Designing a minibinder against a DUF2247 domain protein

The starting design was a 93-residue helical minibinder, set against a DUF2247 domain-containing protein from Bacillaceae. Its first, second and fifth helices lay over a largely helical patch of the target. Every structure and outcome described here was computed, not measured.

Target sequence: MNQGAVVWQFEKRKWRFGILAYLKMKHLDDFGELLNKVTEVYADFNYPEDMNSLINYLPPKDGYNPSQYSKDENLVRLINIFNDFLNKEQQNLQNDMTL

Starting design: LSEEEIVRILRSMSREQLAAVFKDHVKHIRGEPGVEDEEIDRLVERLVDVVMYGGEGDEEEIERLLKELYRGKMSEEKIEFYVDLLVPVRLSQ

Folding the sequences together gives this model.
């Protein structure tokens, strides 16, 4: 069963982006809470595969081992991945918009 | 990334596209395949009309529709978050 597949992938990504970007704006100084909310969105959108790297309970694919790093180091790593994800998503979704 | 940029991306969805997103999302969150699909579709069409064409008093109607659509599967805090995000999506015209 492909849990990451979404029938309305492009338009559903716009709504997902709006939620995630707005969460970032509301949780600028609380990375732990922000990542908790991101995990809720992951479940809400049926576990899309493009969010797997943002989720702290999933194994990293790049050989990174969270048990070898402090809680703060692991948190910062995930926030950096999240920021990169949002920047890429914004660019992808804006390709259909007139500037 | 500003609220205005977020809203611009969300407004790029047509009425029909926004409705399709919510029809799919509500059915997923409820977790009851096929149950009440016609009523969910009808309520989503009403929600999207209120979001895109409603006036000042319509925040309460948006909140009511979201509570009915998600039927206890979404916390009050998350409902309020969705209302806050949807209110600025209104079509300019």
């Amino acid at each position: 069963m492909n849990q990451g597949a979404v029938v309305w992938q492009f338009e559903k990504r716009k709504w997902r982006f709006g939620i995630l970007a707005y969460l970032k704006m509301k949780h600028l100084d609380d990375f732990g809470e922000l990542l908790n909310k991101v995990t809720e969105v992951y479940a809400d959108f049926n576990y899309p595969e493009d969010m797997n790297s943002l989720i702290n309970y999933l194994p990293p694919k790049d050989g990174y081992n969270p048990s070898q790093y402090s809680k703060d180091e692991n948190l910062v790593r995930l926030i950096n991945i999240f920021n990169d994800f949002l920047n890429k998503e914004q660019q992808n979704l804006q390709n259909d918009m007139t500037l | 990334l500003s609220e205005e940029e977020i809203v611009r991306i969300l407004r790029s969805m047509s009425r029909e596209q926004l409705a399709a997103v919510f029809k799919d999302h509500v059915k997923h969150i409820r977790g009851e395949p096929g149950v009440e699909d016609e009523e969910i579709d009808r309520l989503v069409e009403r929600l999207v009309d209120v979001v895109m064409y409603g006036g000042e008093g319509d925040e309460e109607e948006i909140e009511r529709l979201l509570k009915e659509l998600y039927r206890g599967k979404m916390s009050e805090e998350k409902i309020e978050f969705y209302v806050d995000l949807l209110v600025p999506v209104r079509l300019s015209q």

Binder V21, F22, Y82, L85 and L86 gathered around target W15, while binder I6 and F81 lay farther along the same target helix. Salt bridges joined binder D24 to target K12, binder E77 to target K37, and binder K78 to target E40 and D44. Each variant carried several changes and was compared with the baseline, the best design up to that point.

The first variant combined E5V, H25F and S92E, and the predicted call was better. Binder H25 had rested on target F45, whereas phenylalanine also reached target W15 and D44, plausibly because a larger, nonpolar ring suits that aromatic neighborhood. Binder V5 settled against target Q90, which the glutamate had only grazed, and position 92 stayed off the interface. This became the baseline.

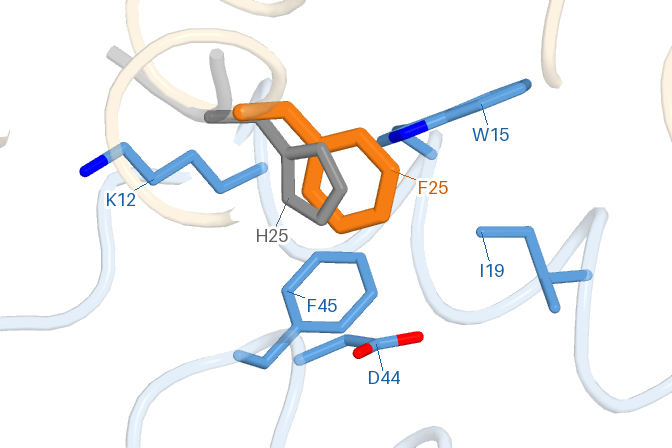
H25F beside target W15, D44 and F45, with the old side chain gray, the new one orange and target residues blue. Here and below, any dashes link polar atoms that lie close in one sampled model; the text follows the consensus of the predictions, so the two can differ.

For V5A, Q17E, F25Y and L85F, the computed verdict was weaker binding. Binder Q17 had hydrogen-bonded to target E11, and glutamate replaced that bond with a probably repulsive pairing of negative charges. Binder A5 scarcely reached target Q90, while the new rings at 25 and 85 kept their predecessors' partners. The baseline stood.

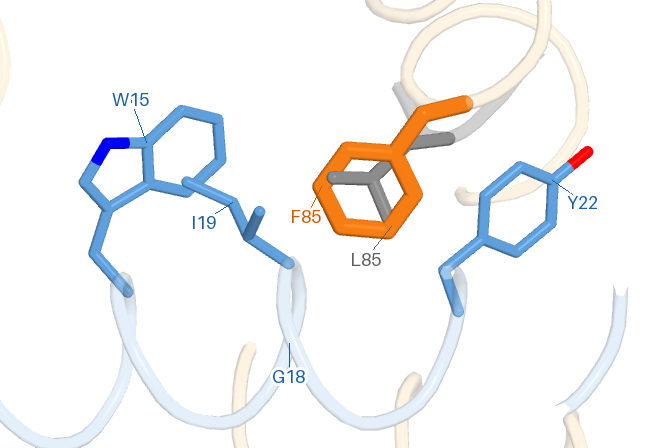
L85F beside target W15, G18, I19 and Y22.

The binder was next changed by L18F, F22L, E45D and G55S, and predicted binding improved. Binder F18 reached target W15, which the leucine had not steadily touched, and binder L22 kept its hold on the same tryptophan. Moving the ring from 22 to 18 may have enclosed the indole more snugly. The other two changes lay off the interface, and all four were carried forward.

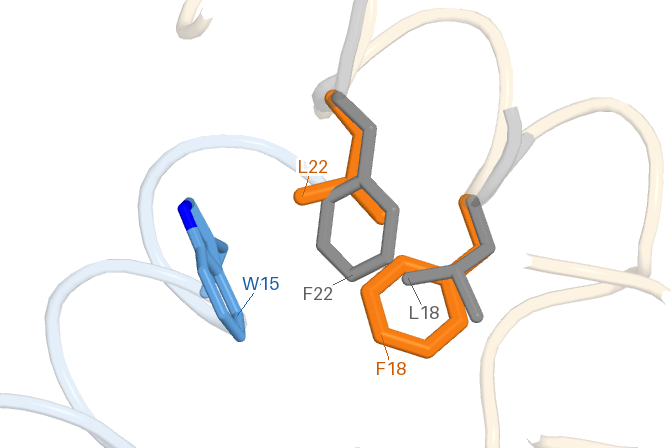
F22L and L18F around target W15.

With E3P, L10F, Q17R and F25A, modelled binding came out weaker than the baseline. Binder F10 added target K14 and G18 to its contact with W15, binder R17 formed a salt bridge with target E11, and binder P3 met target M25. Alanine at 25, however, gave up target D44 and F45 and only brushed W15, a loss that may have outweighed those gains.

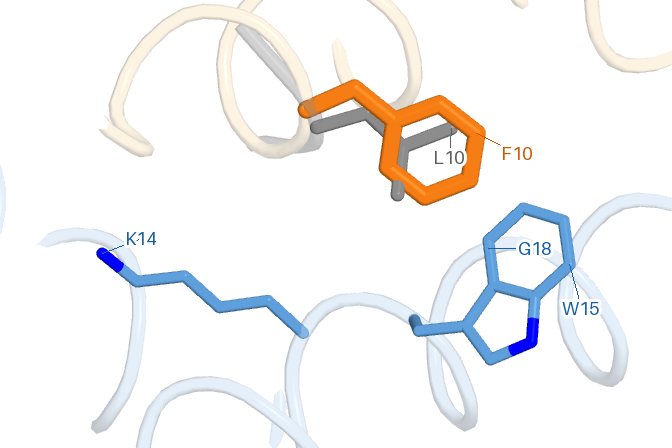
L10F beside target K14, W15 and G18.

Together, L10Y, M13K, F18H and D24A pushed predicted binding sharply downward. No reliable complex emerged, so only the old contacts can guide an explanation. Binder L10 and F18 had covered target W15, and both became more polar. The changes also put a lysine where binder M13 had touched target K14, and removed the acid that paired with target K12.

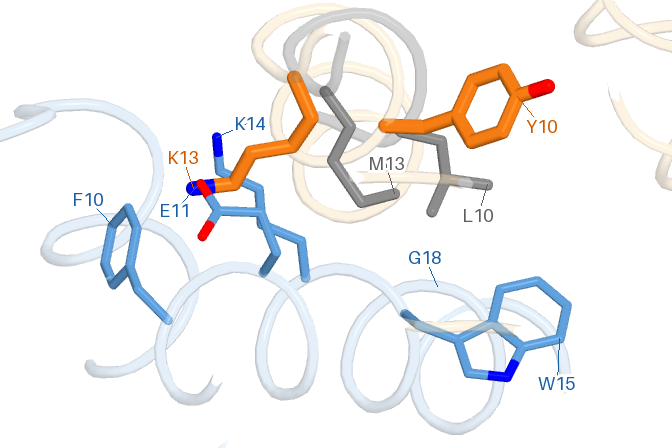
L10Y and M13K laid onto the earlier design's pose, near target E11, K14 and W15.

For L1I, M13I, E77D and K78E, the predicted call was worse. The shorter binder D77 lost the salt bridge to target K37, and binder E78 faced target E40 with a like charge where lysine had bridged E40 and D44. Those lost charge pairs are the likeliest cause. Binder I1 moved from target A21 to target F17 and L86, and binder I13 kept the methionine's partners.

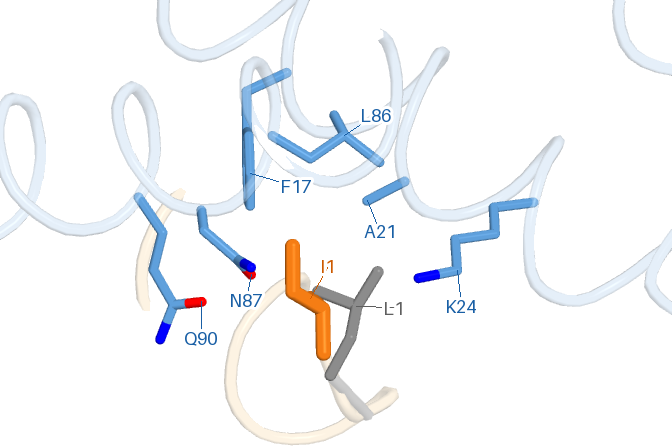
L1I near target F17, A21 and L86.

The verdict on L22I, E77V, F81A and Y82D was a large drop in computed binding. The model could not place this binder with confidence. Binder F81 had covered target I19, Y22, L23 and K26, and binder Y82 had covered target W15 and I19. Trading those rings for a methyl group and an acid probably stripped the nonpolar patch of its cover, while valine at 77 could form no salt bridge.

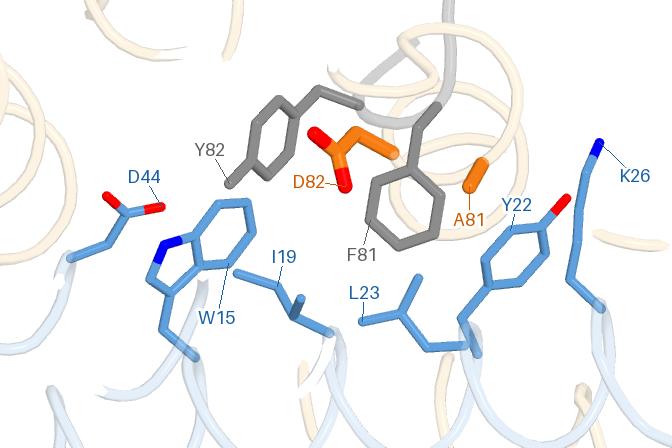
F81A and Y82D near target W15, I19, Y22 and L23.

Changing the binder by V21A, M52L, G57D and E80R enhanced predicted binding. Only position 21 touched the target: valine had met target W8, E11, K12 and W15, and alanine kept just E11. Binder F25 now also reached target I19, so the smaller residue may have let the helix seat differently, though the three changes off the interface could have contributed. This variant became the baseline.

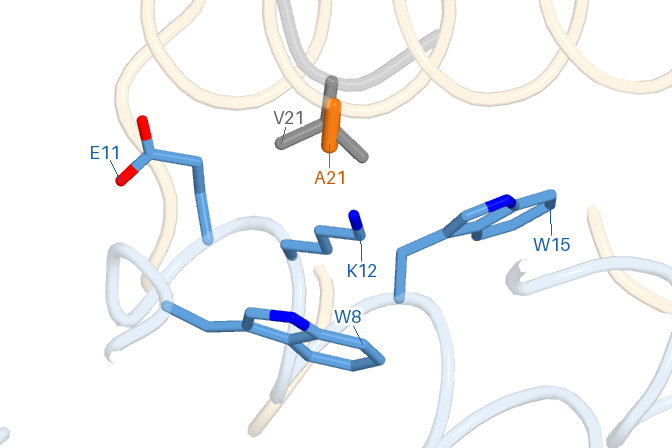
V21A beside target W8, E11, K12 and W15.

With S2Y, D84Q, L85K and L86Q, modelled binding was far weaker than the baseline, and the binder's placement was uncertain. Binder L85 had sat among target W15, G18, I19 and Y22, with binder L86 also on W15 and binder D84 on Y22. Burying a charge and an amide against that oily surface would probably be costly.

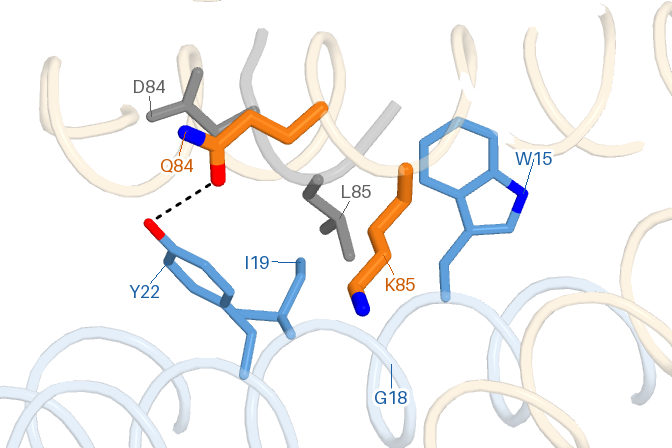
L85K and D84Q near target W15, G18, I19 and Y22.

The set I6V, A21V, F25H and L85F drove predicted binding steeply down. Binder V21 regained its earlier partners, but binder H25 lost target I19 and binder V6 lost target A21. Binder F85 kept the leucine's partners, while nearby binder Y82 came away from target W15 and I19, perhaps crowded by the new ring.

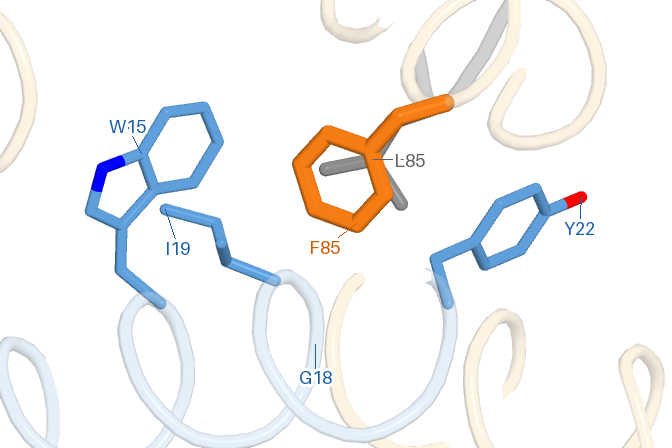
L85F among target W15, G18, I19 and Y22.

For L10F, Q17M and K78M, the computed call was worse. Binder M78 could not replace the lysine's salt bridges to target E40 and D44, and the bridge from binder E77 to target K37 vanished too. Binder M17 still touched target E11. Binder F10 again spread onto target K14 and G18, but binder L85 lost G18, so the ring may have displaced existing packing.

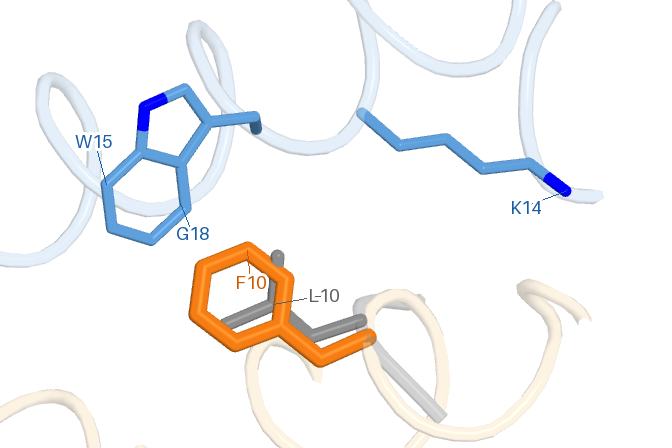
L10F against target K14, W15 and G18.

V5T, F25Y, K78R and F81N were together judged to weaken predicted binding. Binder T5 and R78 kept the old contacts, and binder Y25 added a hydrogen bond to target D44. Binder N81 hydrogen-bonded to target K26 but left target I19 and L23. The new polar bonds apparently did not repay the lost nonpolar packing.

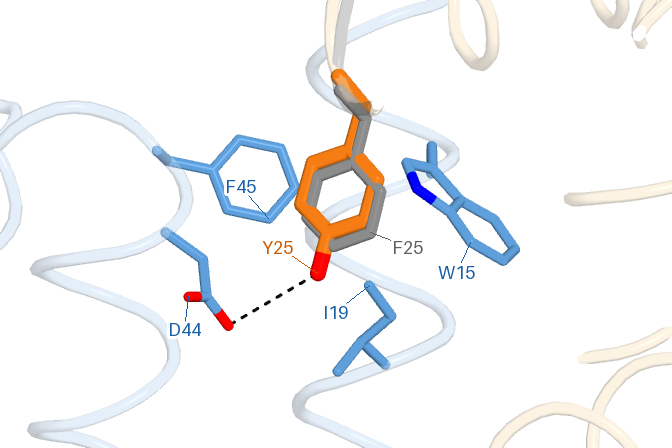
F25Y beside target W15, I19, D44 and F45.

When the binder was changed by I6M, L10Q, F18Q and L85R, modelled binding was severely impaired. No dependable arrangement was found. Binder L10, F18 and L85 had all touched target W15, so the tryptophan's nonpolar surroundings were probably spoiled from several sides at once.

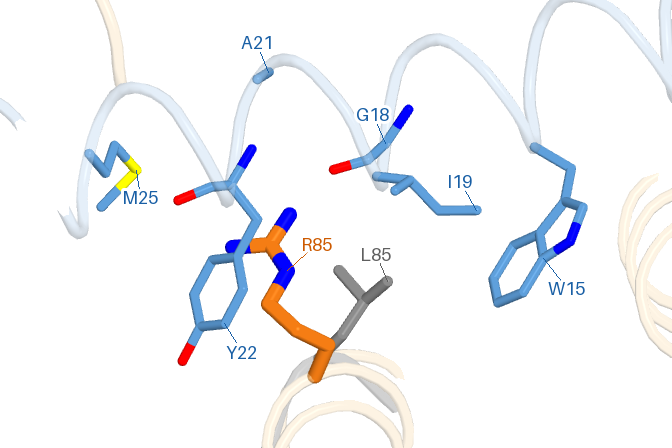
L85R laid onto the earlier design's pose, near target W15, G18, I19 and Y22.

With S2D, M13I, E77F and Y82L, predicted binding fell far below the baseline, leaving no trustworthy complex to inspect. Phenylalanine at 77 could not pair with target K37, and leucine removed the ring that binder Y82 had laid on target W15 and I19. Binder M13 had touched target E11 and K14, but the old contacts cannot say which change mattered most.

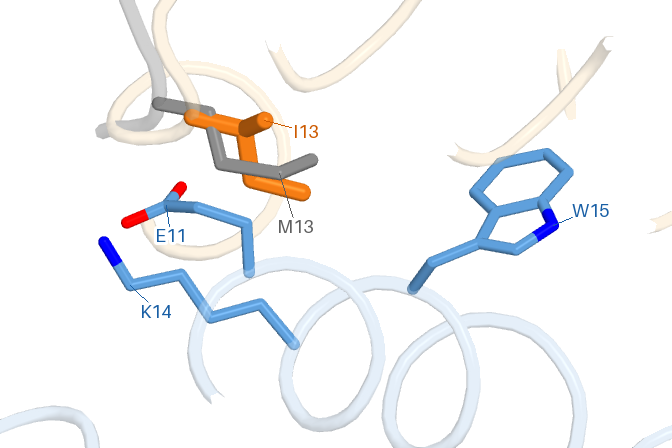
M13I near target E11, K14 and W15.

E3R, I6M, I9Q and L22A pushed computed binding a long way down, and the docking was unresolved. Binder I9 had lain against target K14, F17, Q94 and M97, and binder I6 against target G18, A21 and Y22. A polar residue at 9 and a more flexible one at 6 may have loosened the first helix, while alanine at 22 offered little to target W15.

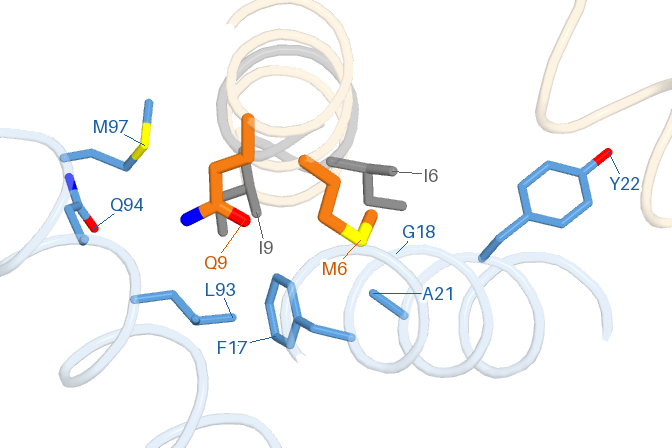
I9Q and I6M near target F17, G18, A21, Y22 and M97.

For A21H, F81Y, L85Y and L86V, the predicted call was much worse. The model settled on no convincing complex. Histidine added bulk where binder A21 had met target E11, and tyrosines at 81 and 85 brought hydroxyl groups toward target I19 and Y22. Crowding and buried polarity are both plausible explanations.

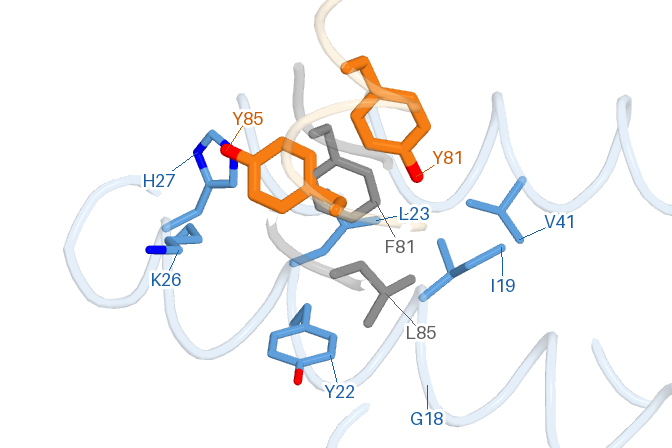
F81Y and L85Y near target G18, I19, Y22 and L23.

The verdict on E3V, L10I, Q17R and L85Q was a major loss of modelled binding, with no clear binding position. Glutamine put a polar group where binder L85 had nestled between target W15 and Y22, and isoleucine altered the shape that binder L10 had presented to W15. Either could have disturbed the fit.

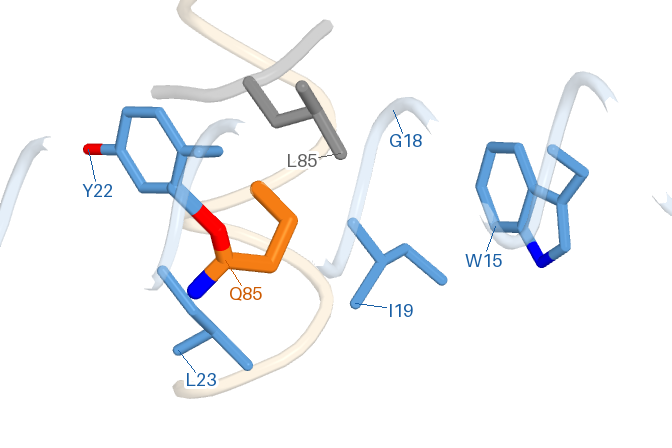
L85Q near target W15, G18, I19 and Y22.

Changing the binder by L1A, I9S, F81Y and L85F greatly impaired predicted binding, and its placement was again doubtful. The first two changes shrank side chains that had covered target A21 and F17, respectively. The other two enlarged side chains already fitted against target I19 and Y22. The binder may thus have been underpacked in one place and overpacked in another.

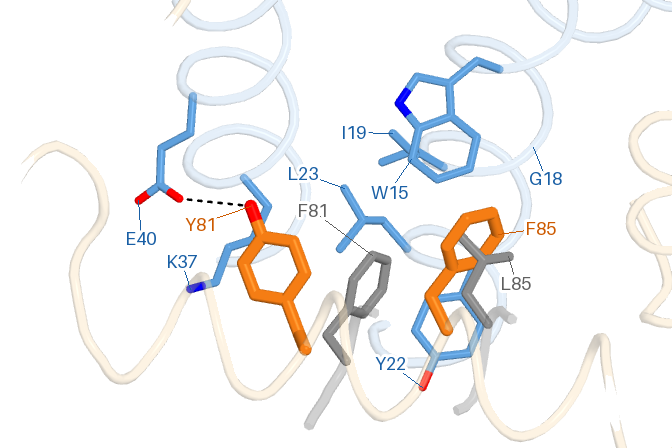
L85F and F81Y near target W15, I19, Y22 and L23.

With F25N, K78R and E92S, computed binding came out weaker than the baseline. Binder R78 preserved the salt bridges, and position 92 remained out of contact. Binder N25 hydrogen-bonded to the backbone of target D44 and still touched target W15 and F45, but lost target I19. The missing ring is the most likely explanation.

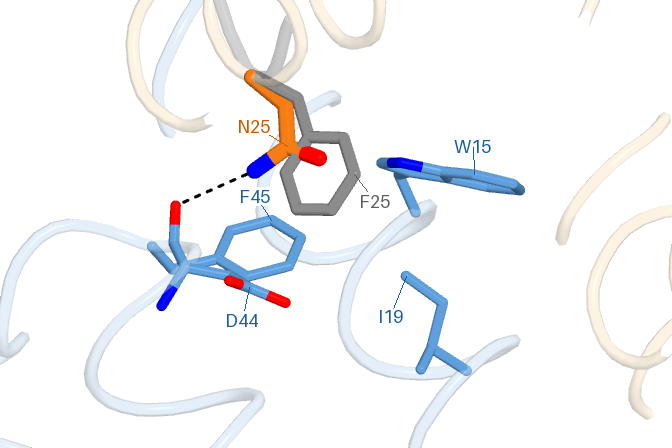
F25N beside target W15, I19, D44 and F45.

The best design overall was the eighth variant, predicted to bind far better than the start, with a confidently modelled interface. It carried E5V, L18F, V21A, F22L, H25F, E45D, M52L, G55S, G57D, E80R and S92E.

Final design: LSEEVIVRILRSMSREQFAAALKDFVKHIRGEPGVEDEEIDRLVDRLVDVVLYGSEDDEEEIERLLKELYRGKMSEEKIRFYVDLLVPVRLEQ

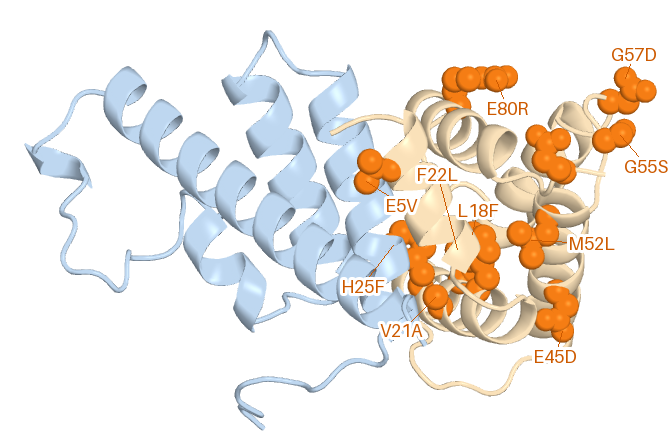
The final complex, with the target pale blue, the binder pale orange and side chains that differ from the start as orange spheres.

Because changes always came in groups, the lesson at any one position is an inference. The predictions favored a close nonpolar enclosure of target W15 by binder L10, F18, L22, F25, Y82, L85 and L86, extended along the target helix by binder I6, I9 and F81. Phenylalanine was preferred at 25 and leucine at 10 and 85, since every variant replacing them fared worse, even with larger rings. A small residue was favored at 21.

At the rim, the predictions favored complementary charges: binder D24 opposite target K12, binder E77 opposite target K37, and binder K78 opposite target E40 and D44. They disfavored acids facing target E11 or E40, polar or charged groups in the nonpolar center, and extra bulk or hydrogen bonds gained at the expense of existing packing.